# Side-chain requirements of a minibinder against a DNA repair methyltransferase

A loop proline, flanked in sequence by two leucines, marks the binding site considered here on the methylated-DNA-[protein]-cysteine S-methyltransferase from Methylococcales. Around it, loops and helices present a mixture of hydrophobic and charged side chains to a 66-residue minibinder.

Target sequence: MPTAIIATPFGALALSATAHELVGIDFSLDAPAVEIPAHPVLALAASQFARYFDDPGFVFSLPLRLSGTDYRRRVWDALVAIPAGSAETYGRLAERLGSGPRAVAGACRANAFPIVIPCHRVVSAQGLGGYAGRRSGPLLDLKRWLLRHEGYAA

Starting binder sequence: SIDWYETQRIFDMIHDPNSTLKQLRDQLRETQRMLARERDKDQIAVLEILIAFLQSAIQEKEEAEQ

Folding the sequences together gives this model.
């Protein structure tokens, strides 16, 4: 499976794709040398990440292979609508979707495309909440970094 | 100016085994018209990828009908 590993301010991202669509984005702490292959999807994704880290207002436009229930796709659609610099609580997002905050959190944990589908923009009423299935440690620090990069909450 | 929702609709059409050759060919023509009007570099790259995907799906379905 075609892959690329790109450098970011917080570490490396591993990108994987088929011939025509991105299939996953993973955080990688032990990244090897950065490679951007001649693969059109991976090259486009790497370019857009560079744009986003230079300009937090950059809006991704990438071919993603979404695999999820109709409900989870509705959650991800709603996440994409939250602009950089804004955040929404799990409860309020759940209310808009006619569901509960645990189900929203489950869809966020199932997101294979962090940053591009901006689940980091969903927070709890009392703080950041979790990120990538964790409520403390390096991944929550990453969520805090992303929100600060986007100009949310001083 | 293809957005997230339109991109996902096209991918769902490509992945749906019930999509007809007519539907895929109609979508290909529409996407080619979008490319012809587009000036944003990132949008052009997305549309070119979608066109290649549609062409591959059409070819695969044509071969399956032989």
């Amino acid at each position: 499976m075609p892959t690329a590993i790109i450098a970011t301010p917080f570490g490396a991202l591993a990108l994987s794709a088929t011939a025509h669509e991105l299939v996953g984005i993973d955080f990688s702490l032990d990244a090897p040398a950065v490679e951007i292959p001649a693969h059109p999807v991976l090259a486009l994704a790497a370019s857009q990440f560079a744009r986003y880290f230079d300009d937090p207002g950059f809006v991704f436009s990438l071919p993603l292979r979404l695999s999820g229930t109709d409900y989870r796709r509705r959650v991800w659609d709603a996440l994409v609508a939250i602009p950089a610099g804004s955040a929404e609580t799990y409860g309020r997002l759940a209310e808009r979707l006619g569901s509960g905050p645990r189900a929203v959190a489950g869809a966020c944990r199932a997101n294979a495309f962090p940053i591009v589908i901006p689940c980091h923009r969903v927070v709890s009423a009392q703080g950041l909440g979790g990120y990538a299935g964790r409520r403390s440690g390096p991944l929550l620090d990453l969520k805090r970094w992303l929100l600060r990069h986007e100009g949310y909450a001083a | 100016s293809i957005d997230w929702y339109e991109t996902q609709r096209i991918f769902d059409m490509i992945h749906d085994p019930n999509s007809t050759l007519k539907q895929l060919r109609d979508q290909l023509r529409e996407t080619q018209r979008m490319l012809a009007r587009e000036r944003d570099k990132d949008q052009i790259a997305v549309l070119e990828i979608l066109i290649a995907f549609l062409q591959s799906a059409i070819q695969e379905k044509e071969e399956a009908e032989q």

All structures and binding effects were predicted by computation, and none was measured.

In the starting model, binder helices 1 and 3 both met that proline, target P63. Helix 1 also reached target L66, R73 and D77, while helix 3 lay against target H20, V41, L44 and R51. Each round compared one swap in the binder with the template, meaning the best design up to that point.

## Round 1: I49N

I49N pushed predicted binding sharply downward, and the template was kept. On binder helix 3, I49 had nestled among target H20, P40, V41 and P63. With asparagine there, the binder could not be placed reliably on the target, so the new contacts were unknown. A polar amide probably suited this largely nonpolar patch poorly, since burying it means giving up hydrogen bonds to water.

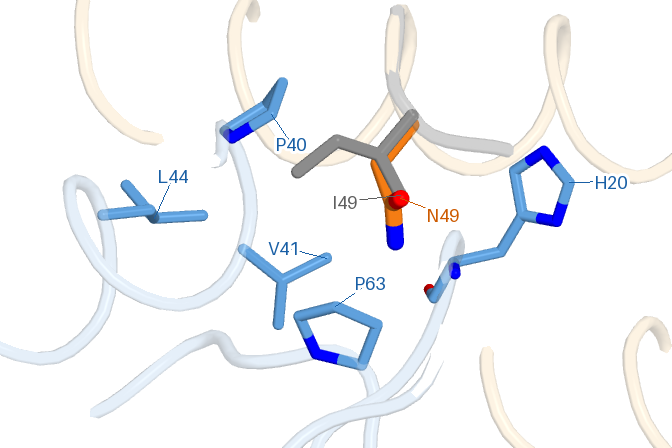
I49N laid onto the earlier design's pose, with the old side chain in gray, the new one in orange, and target H20, P40, V41, L44 and P63 in blue. The close-ups each come from a single predicted structure, whose polar contacts are dashed; the description keeps to bonds found in a majority of the models.

## Round 2: F53A

With F53A, the binder was predicted to hold the target far more tightly, and this variant became the template. F53, on helix 3, had rested against target H20 and E21. Alanine retained only the H20 contact, but binder F11 now reached both H20 and E21. Removing the bulky ring may have let this target loop settle against helix 1.

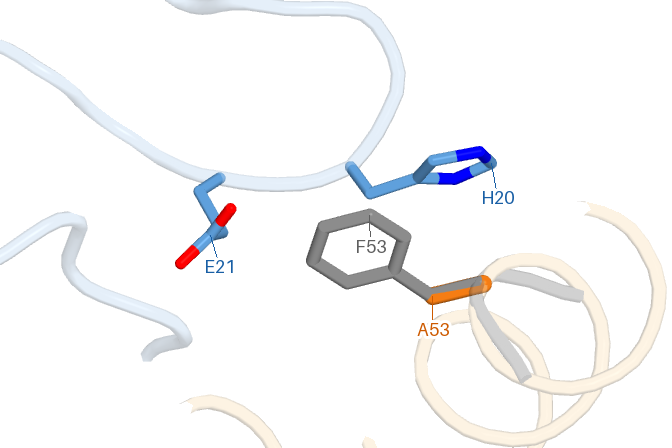
F53A beside target H20 and E21.

## Round 3: V46Q

The V46Q variant engaged the target about as strongly as the template did in the predictions, and was not retained. Valine on helix 3 had touched target S61. Glutamine hydrogen-bonded to that serine and extended to target L44 and L62. The cost of partly burying a flexible, polar side chain may have cancelled the value of its longer reach.

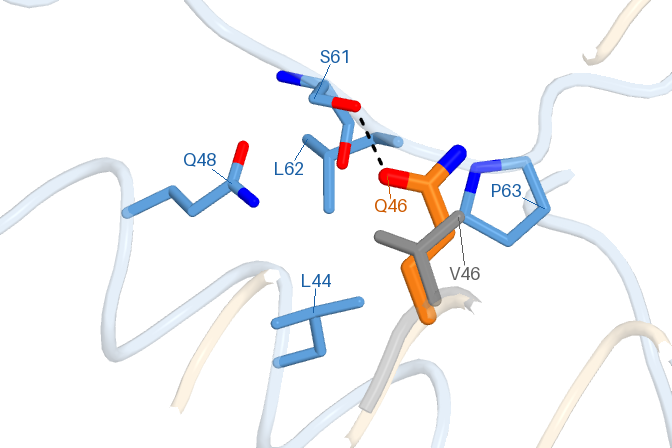
V46Q with target L44, Q48, S61, L62 and P63.

## Round 4: H15N

H15N was computed to lower affinity and was set aside. On binder helix 1, histidine had hydrogen-bonded to target E21 and R65 while lying against the arginine. Asparagine only grazed them. Although also polar, it was probably too short to bridge these residues as the imidazole ring had.

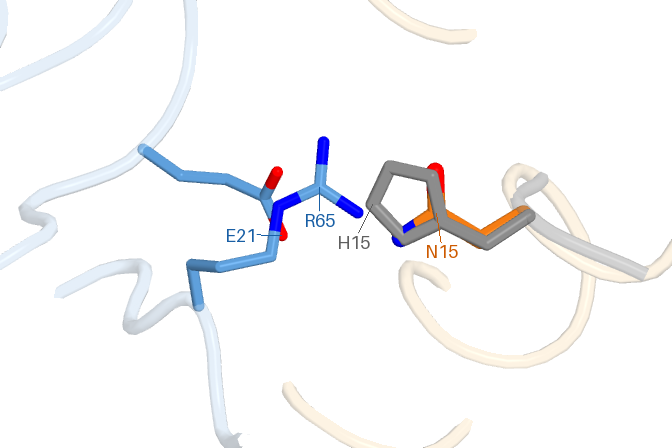
H15N beside target E21 and R65.

## Round 5: I2L

With I2L in place, the modelled binder bound about as well as before, and the template stood. Both isomers, in the binder's N-terminal loop, made only glancing contact with target S61. Side-chain branching presumably mattered little so far out on the interface.

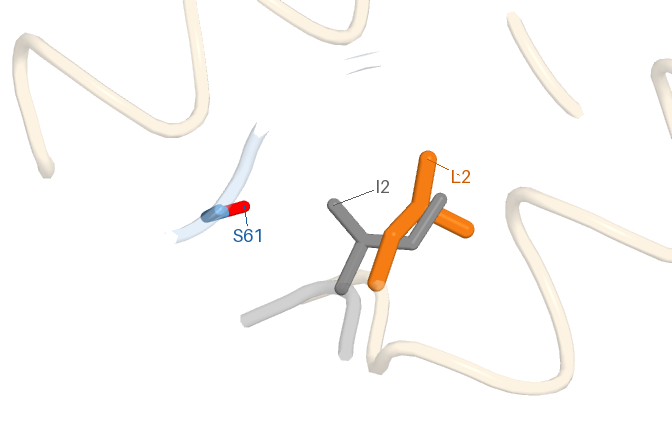
I2L near target S61.

## Round 6: D12S

The predicted effect of D12S was roughly neutral for binding, so aspartate stayed. D12 on helix 1 had formed a salt bridge with target R73, whereas serine found no lasting partner. The bridge apparently contributed little net energy, as is common when water competes for both charges.

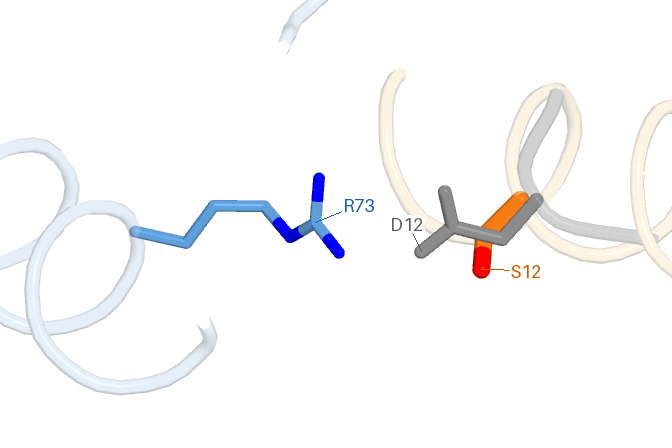
D12S opposite target R73.

## Round 7: D42N

D42N left predicted binding essentially where it was and was not adopted. D42 on helix 3 had contacted target L44 and R51, forming a salt bridge with the latter. Asparagine instead lay against target Q48 and hydrogen-bonded to it. This new polar interaction may have compensated for the lost charge pairing.

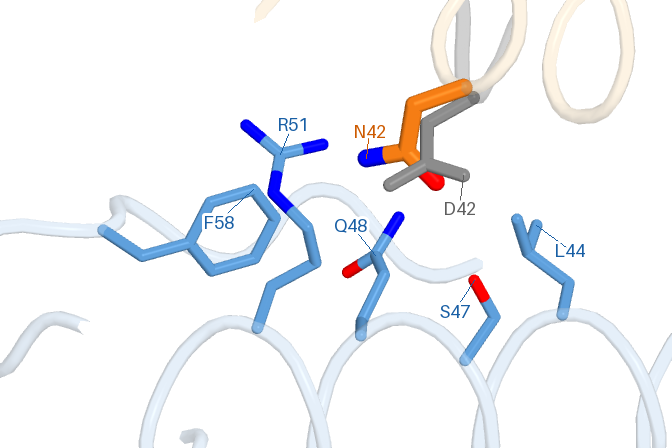
D42N with target L44, S47, Q48, R51 and F58.

## Round 8: F11Y

With F11Y, the binder was predicted to hold the target more loosely, and phenylalanine was kept. F11 on helix 1 had fitted against target H20, E21 and P63. Tyrosine preserved the E21 and P63 contacts but exchanged packing against H20 for a hydrogen bond to its backbone. That bond probably did not repay the cost of accommodating a hydroxyl so close to the loop.

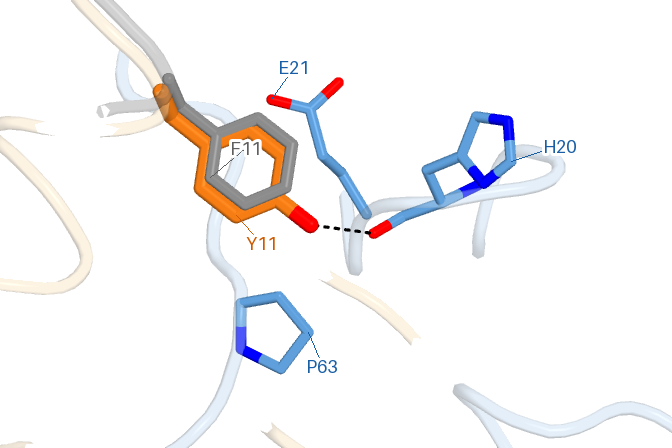
F11Y among target H20, E21 and P63.

## Round 9: W4Y

The W4Y variant was predicted to engage the target far more strongly than the template did, and replaced it, carrying F53A forward. On helix 1, tryptophan had contacted target L64, L66, V80 and I117 and hydrogen-bonded to D77. Tyrosine preserved all of this and also pressed against D77.

Nearby, binder Y5 gained contact with target V80 and a hydrogen bond to the A81 backbone, while binder Q8 bonded to the backbone of target L64. Binder Q43 and V46 lost their contacts with target S61. The smaller ring plausibly let helix 1 seat more closely, outweighing those losses on helix 3.

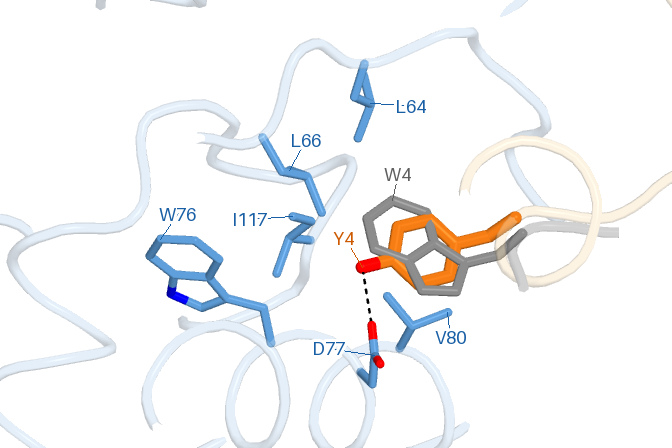
W4Y among target L64, L66, W76, D77, V80 and I117.

## Round 10: Y5N

Y5N lowered the expected affinity and was discarded. Y5 on helix 1 had lain against target D77 and V80 and hydrogen-bonded to the backbone at D77 and A81. Asparagine scarcely reached D77. Binder Q43 and V46 regained target S61, but binder H15 lost its bond to target R65. The short amide apparently could replace neither the surface nor the reach of tyrosine.

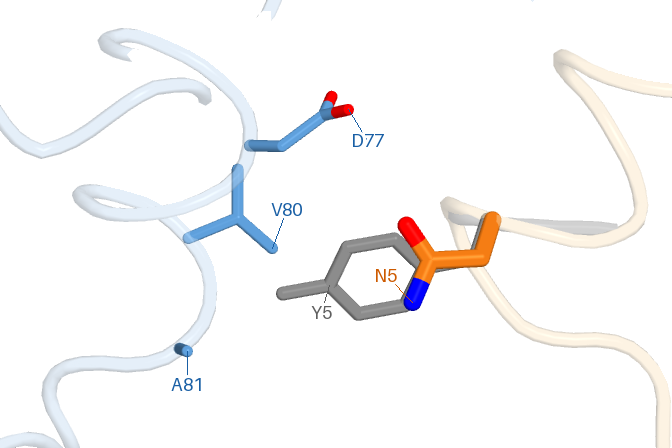
Y5N beside target D77, V80 and A81.

## Round 11: A52S

With A52S in place, the binder was predicted to bind much as before, leaving the template unchanged. Alanine on helix 3 had only brushed target H20, and serine formed a hydrogen bond to it. That bond probably just replaced comparable ones with water.

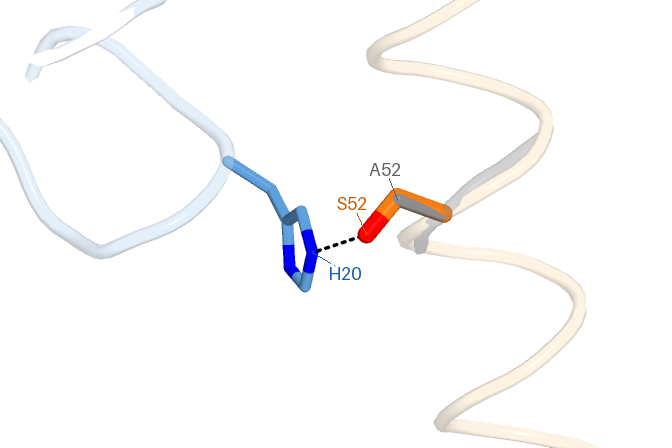
A52S near target H20.

## Round 12: Q8Y

The computed effect of Q8Y was unfavorable for binding, and glutamine remained. Q8 on helix 1 had touched target L66 and hydrogen-bonded to the L64 backbone. Tyrosine kept L66 but gave up the backbone bond, instead contacting and hydrogen-bonding to target R73. Meanwhile, binder D12 lost its salt bridge to R73, and binder T7 left target P63. Since D12S had suggested that bridge was dispensable, the lost backbone bond and disturbed packing were the likelier causes.

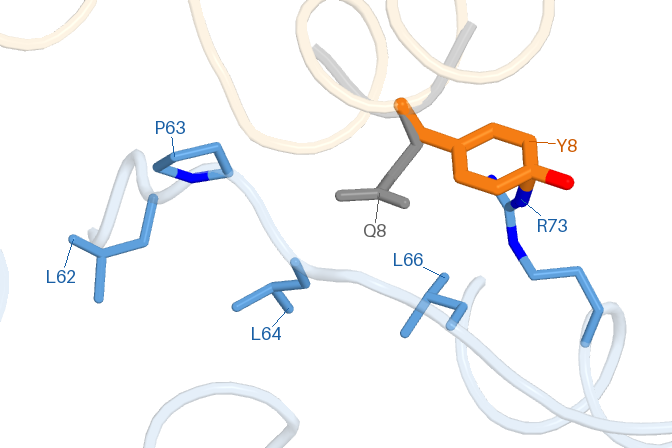
Q8Y with target L62, P63, L64, L66 and R73.

## Round 13: A53N

A53N drove predicted binding steeply downward, so alanine was retained. Asparagine preserved alanine's contact with target H20 and added a hydrogen bond to it. On binder helix 1, however, T7 parted from target P63, F11 parted from target H20, and H15 lost its bond to target R65. Together with F53A, this suggested that a larger side chain at position 53, whether aromatic or polar, interfered with the fit of helix 1.

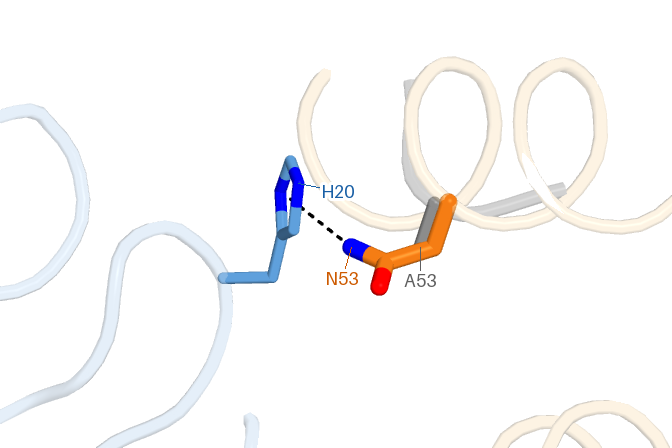
A53N beside target H20.

## Round 14: V46L

With V46L, the binder was predicted to grip the target more tightly, and the swap joined W4Y+F53A in the template. Valine had by then contacted only target L44, whereas leucine spanned L44, S61 and P63. Binder T7 and A45 lost contact with target P63 and L44, respectively. Leucine seemingly offered extra reach without the burial cost of glutamine, although V46Q had been tested on an earlier template.

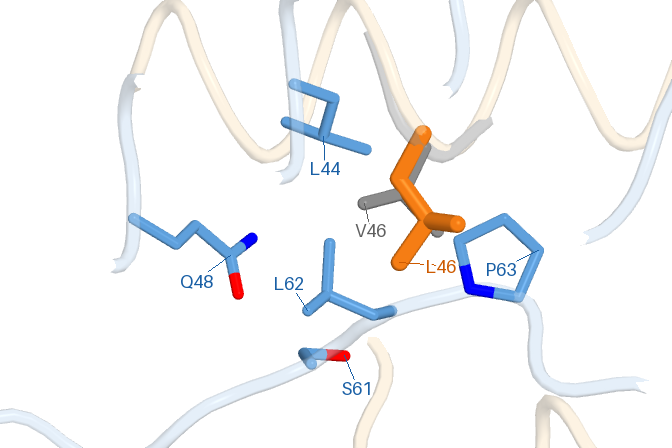
V46L with target L44, Q48, S61, L62 and P63.

## Round 15: L46Y

The L46Y variant engaged the target less strongly than the template did in the predictions, and was dropped. Tyrosine kept leucine's partners and added target L62, while binder Q43 regained its hydrogen bond to target S61. Binder I49, however, lost contact with target P63. The rigid ring may have won its extra surface at the expense of neighboring packing.

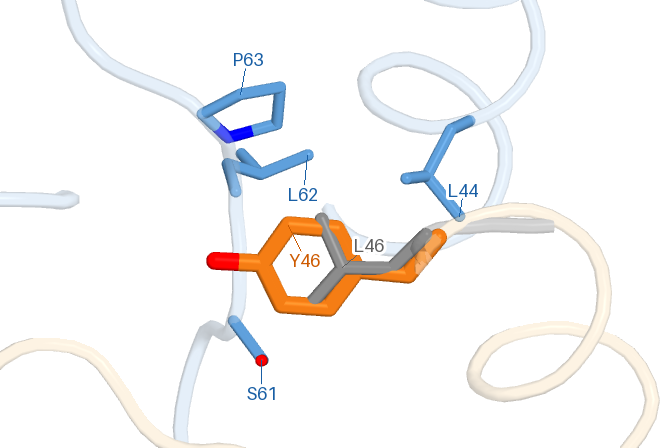
L46Y against target L44, S61, L62 and P63.

## Round 16: I49V

I49V left the expected affinity about intact, and isoleucine stayed. I49 had contacted target H20, P40, V41, L44 and P63. The shorter valine relinquished P40 and L44, while binder H15 gained packing against target E21. Set beside I49N, this implied that hydrophobic character mattered more here than exact length.

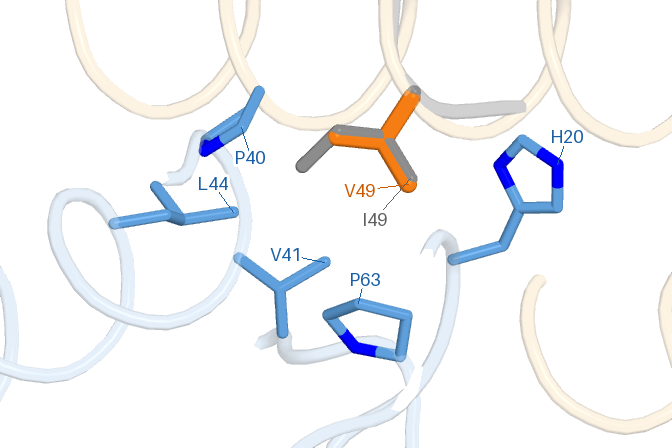
I49V among target H20, P40, V41, L44 and P63.

## Round 17: L46F

With L46F in place, the binder was predicted to bind worse, so leucine was kept. Like tyrosine, phenylalanine added target L62 to the L44, S61 and P63 contacts. Binder H15 gained packing against target E21 and binder Q43 bonded to target S61, but binder F11 lost target H20. Because both aromatic swaps fell behind leucine, ring bulk or shape seemed a better explanation than tyrosine's hydroxyl.

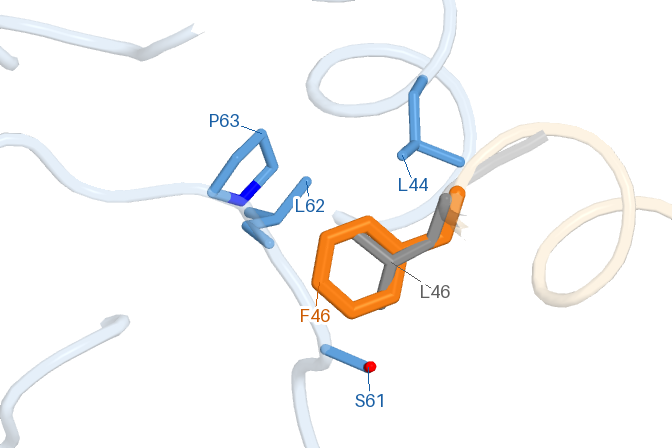
L46F against target L44, S61, L62 and P63.

## Round 18: D42A

The modelled effect of D42A was unfavorable for binding, and the template stood. Aspartate had lain against target L44 and Q48, hydrogen-bonded to S47 and paired with R51. Alanine merely skimmed L44, Q48 and R51. Binder D40 also lost its salt bridge to target R51, though binder H15 gained packing against target E21. Given the earlier tolerance of asparagine, position 42 probably needed a hydrogen-bonding side chain more than a negative charge.

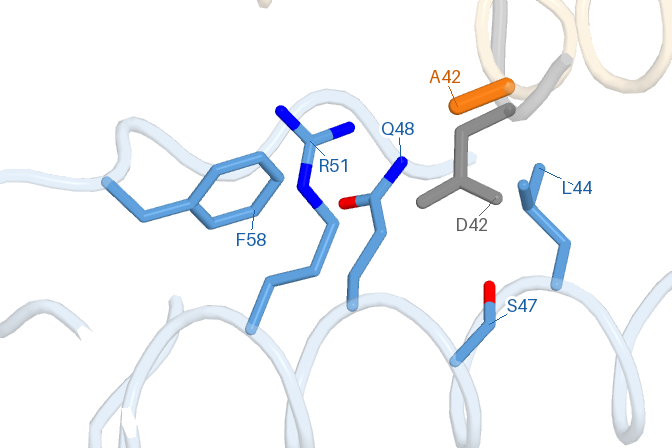
D42A with target L44, S47, Q48, R51 and F58.

## The best design and the target's preferences

The best design was W4Y+V46L+F53A, which had a confidently modelled interface and was predicted to bind far better than the starting binder.

Final binder sequence: SIDYYETQRIFDMIHDPNSTLKQLRDQLRETQRMLARERDKDQIALLEILIAALQSAIQEKEEAEQ

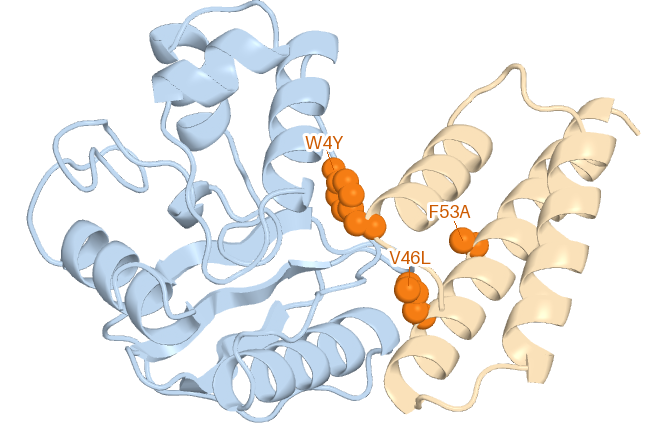
The final complex, with the target in pale blue, the binder in pale orange and the side chains of W4Y+V46L+F53A as orange spheres.

On binder helix 1, the predictions favored tyrosine over tryptophan at position 4, meeting target L64, V80 and I117 while bonding to D77. They also preferred tyrosine to asparagine at position 5, glutamine to tyrosine at 8, and phenylalanine to tyrosine at 11. At position 15 they favored histidine, which bridged target E21 and R65.

On binder helix 3, they favored a hydrogen-bonding aspartate or asparagine at position 42, leucine at 46 against target L44 and P63, a branched hydrophobic residue at 49, and a small alanine at 53 beside target H20. The choices most strongly disfavored were asparagine at 49 and phenylalanine or asparagine at 53, followed on this helix by aromatic rings at 46 and alanine at 42.

The swaps at binder positions 2, 12 and 52 made little difference. Across the site, an added hydrogen bond or contact did not reliably improve predicted binding, and the favored side chains appeared to be those that fitted their own patch while leaving their neighbors room to reach the target.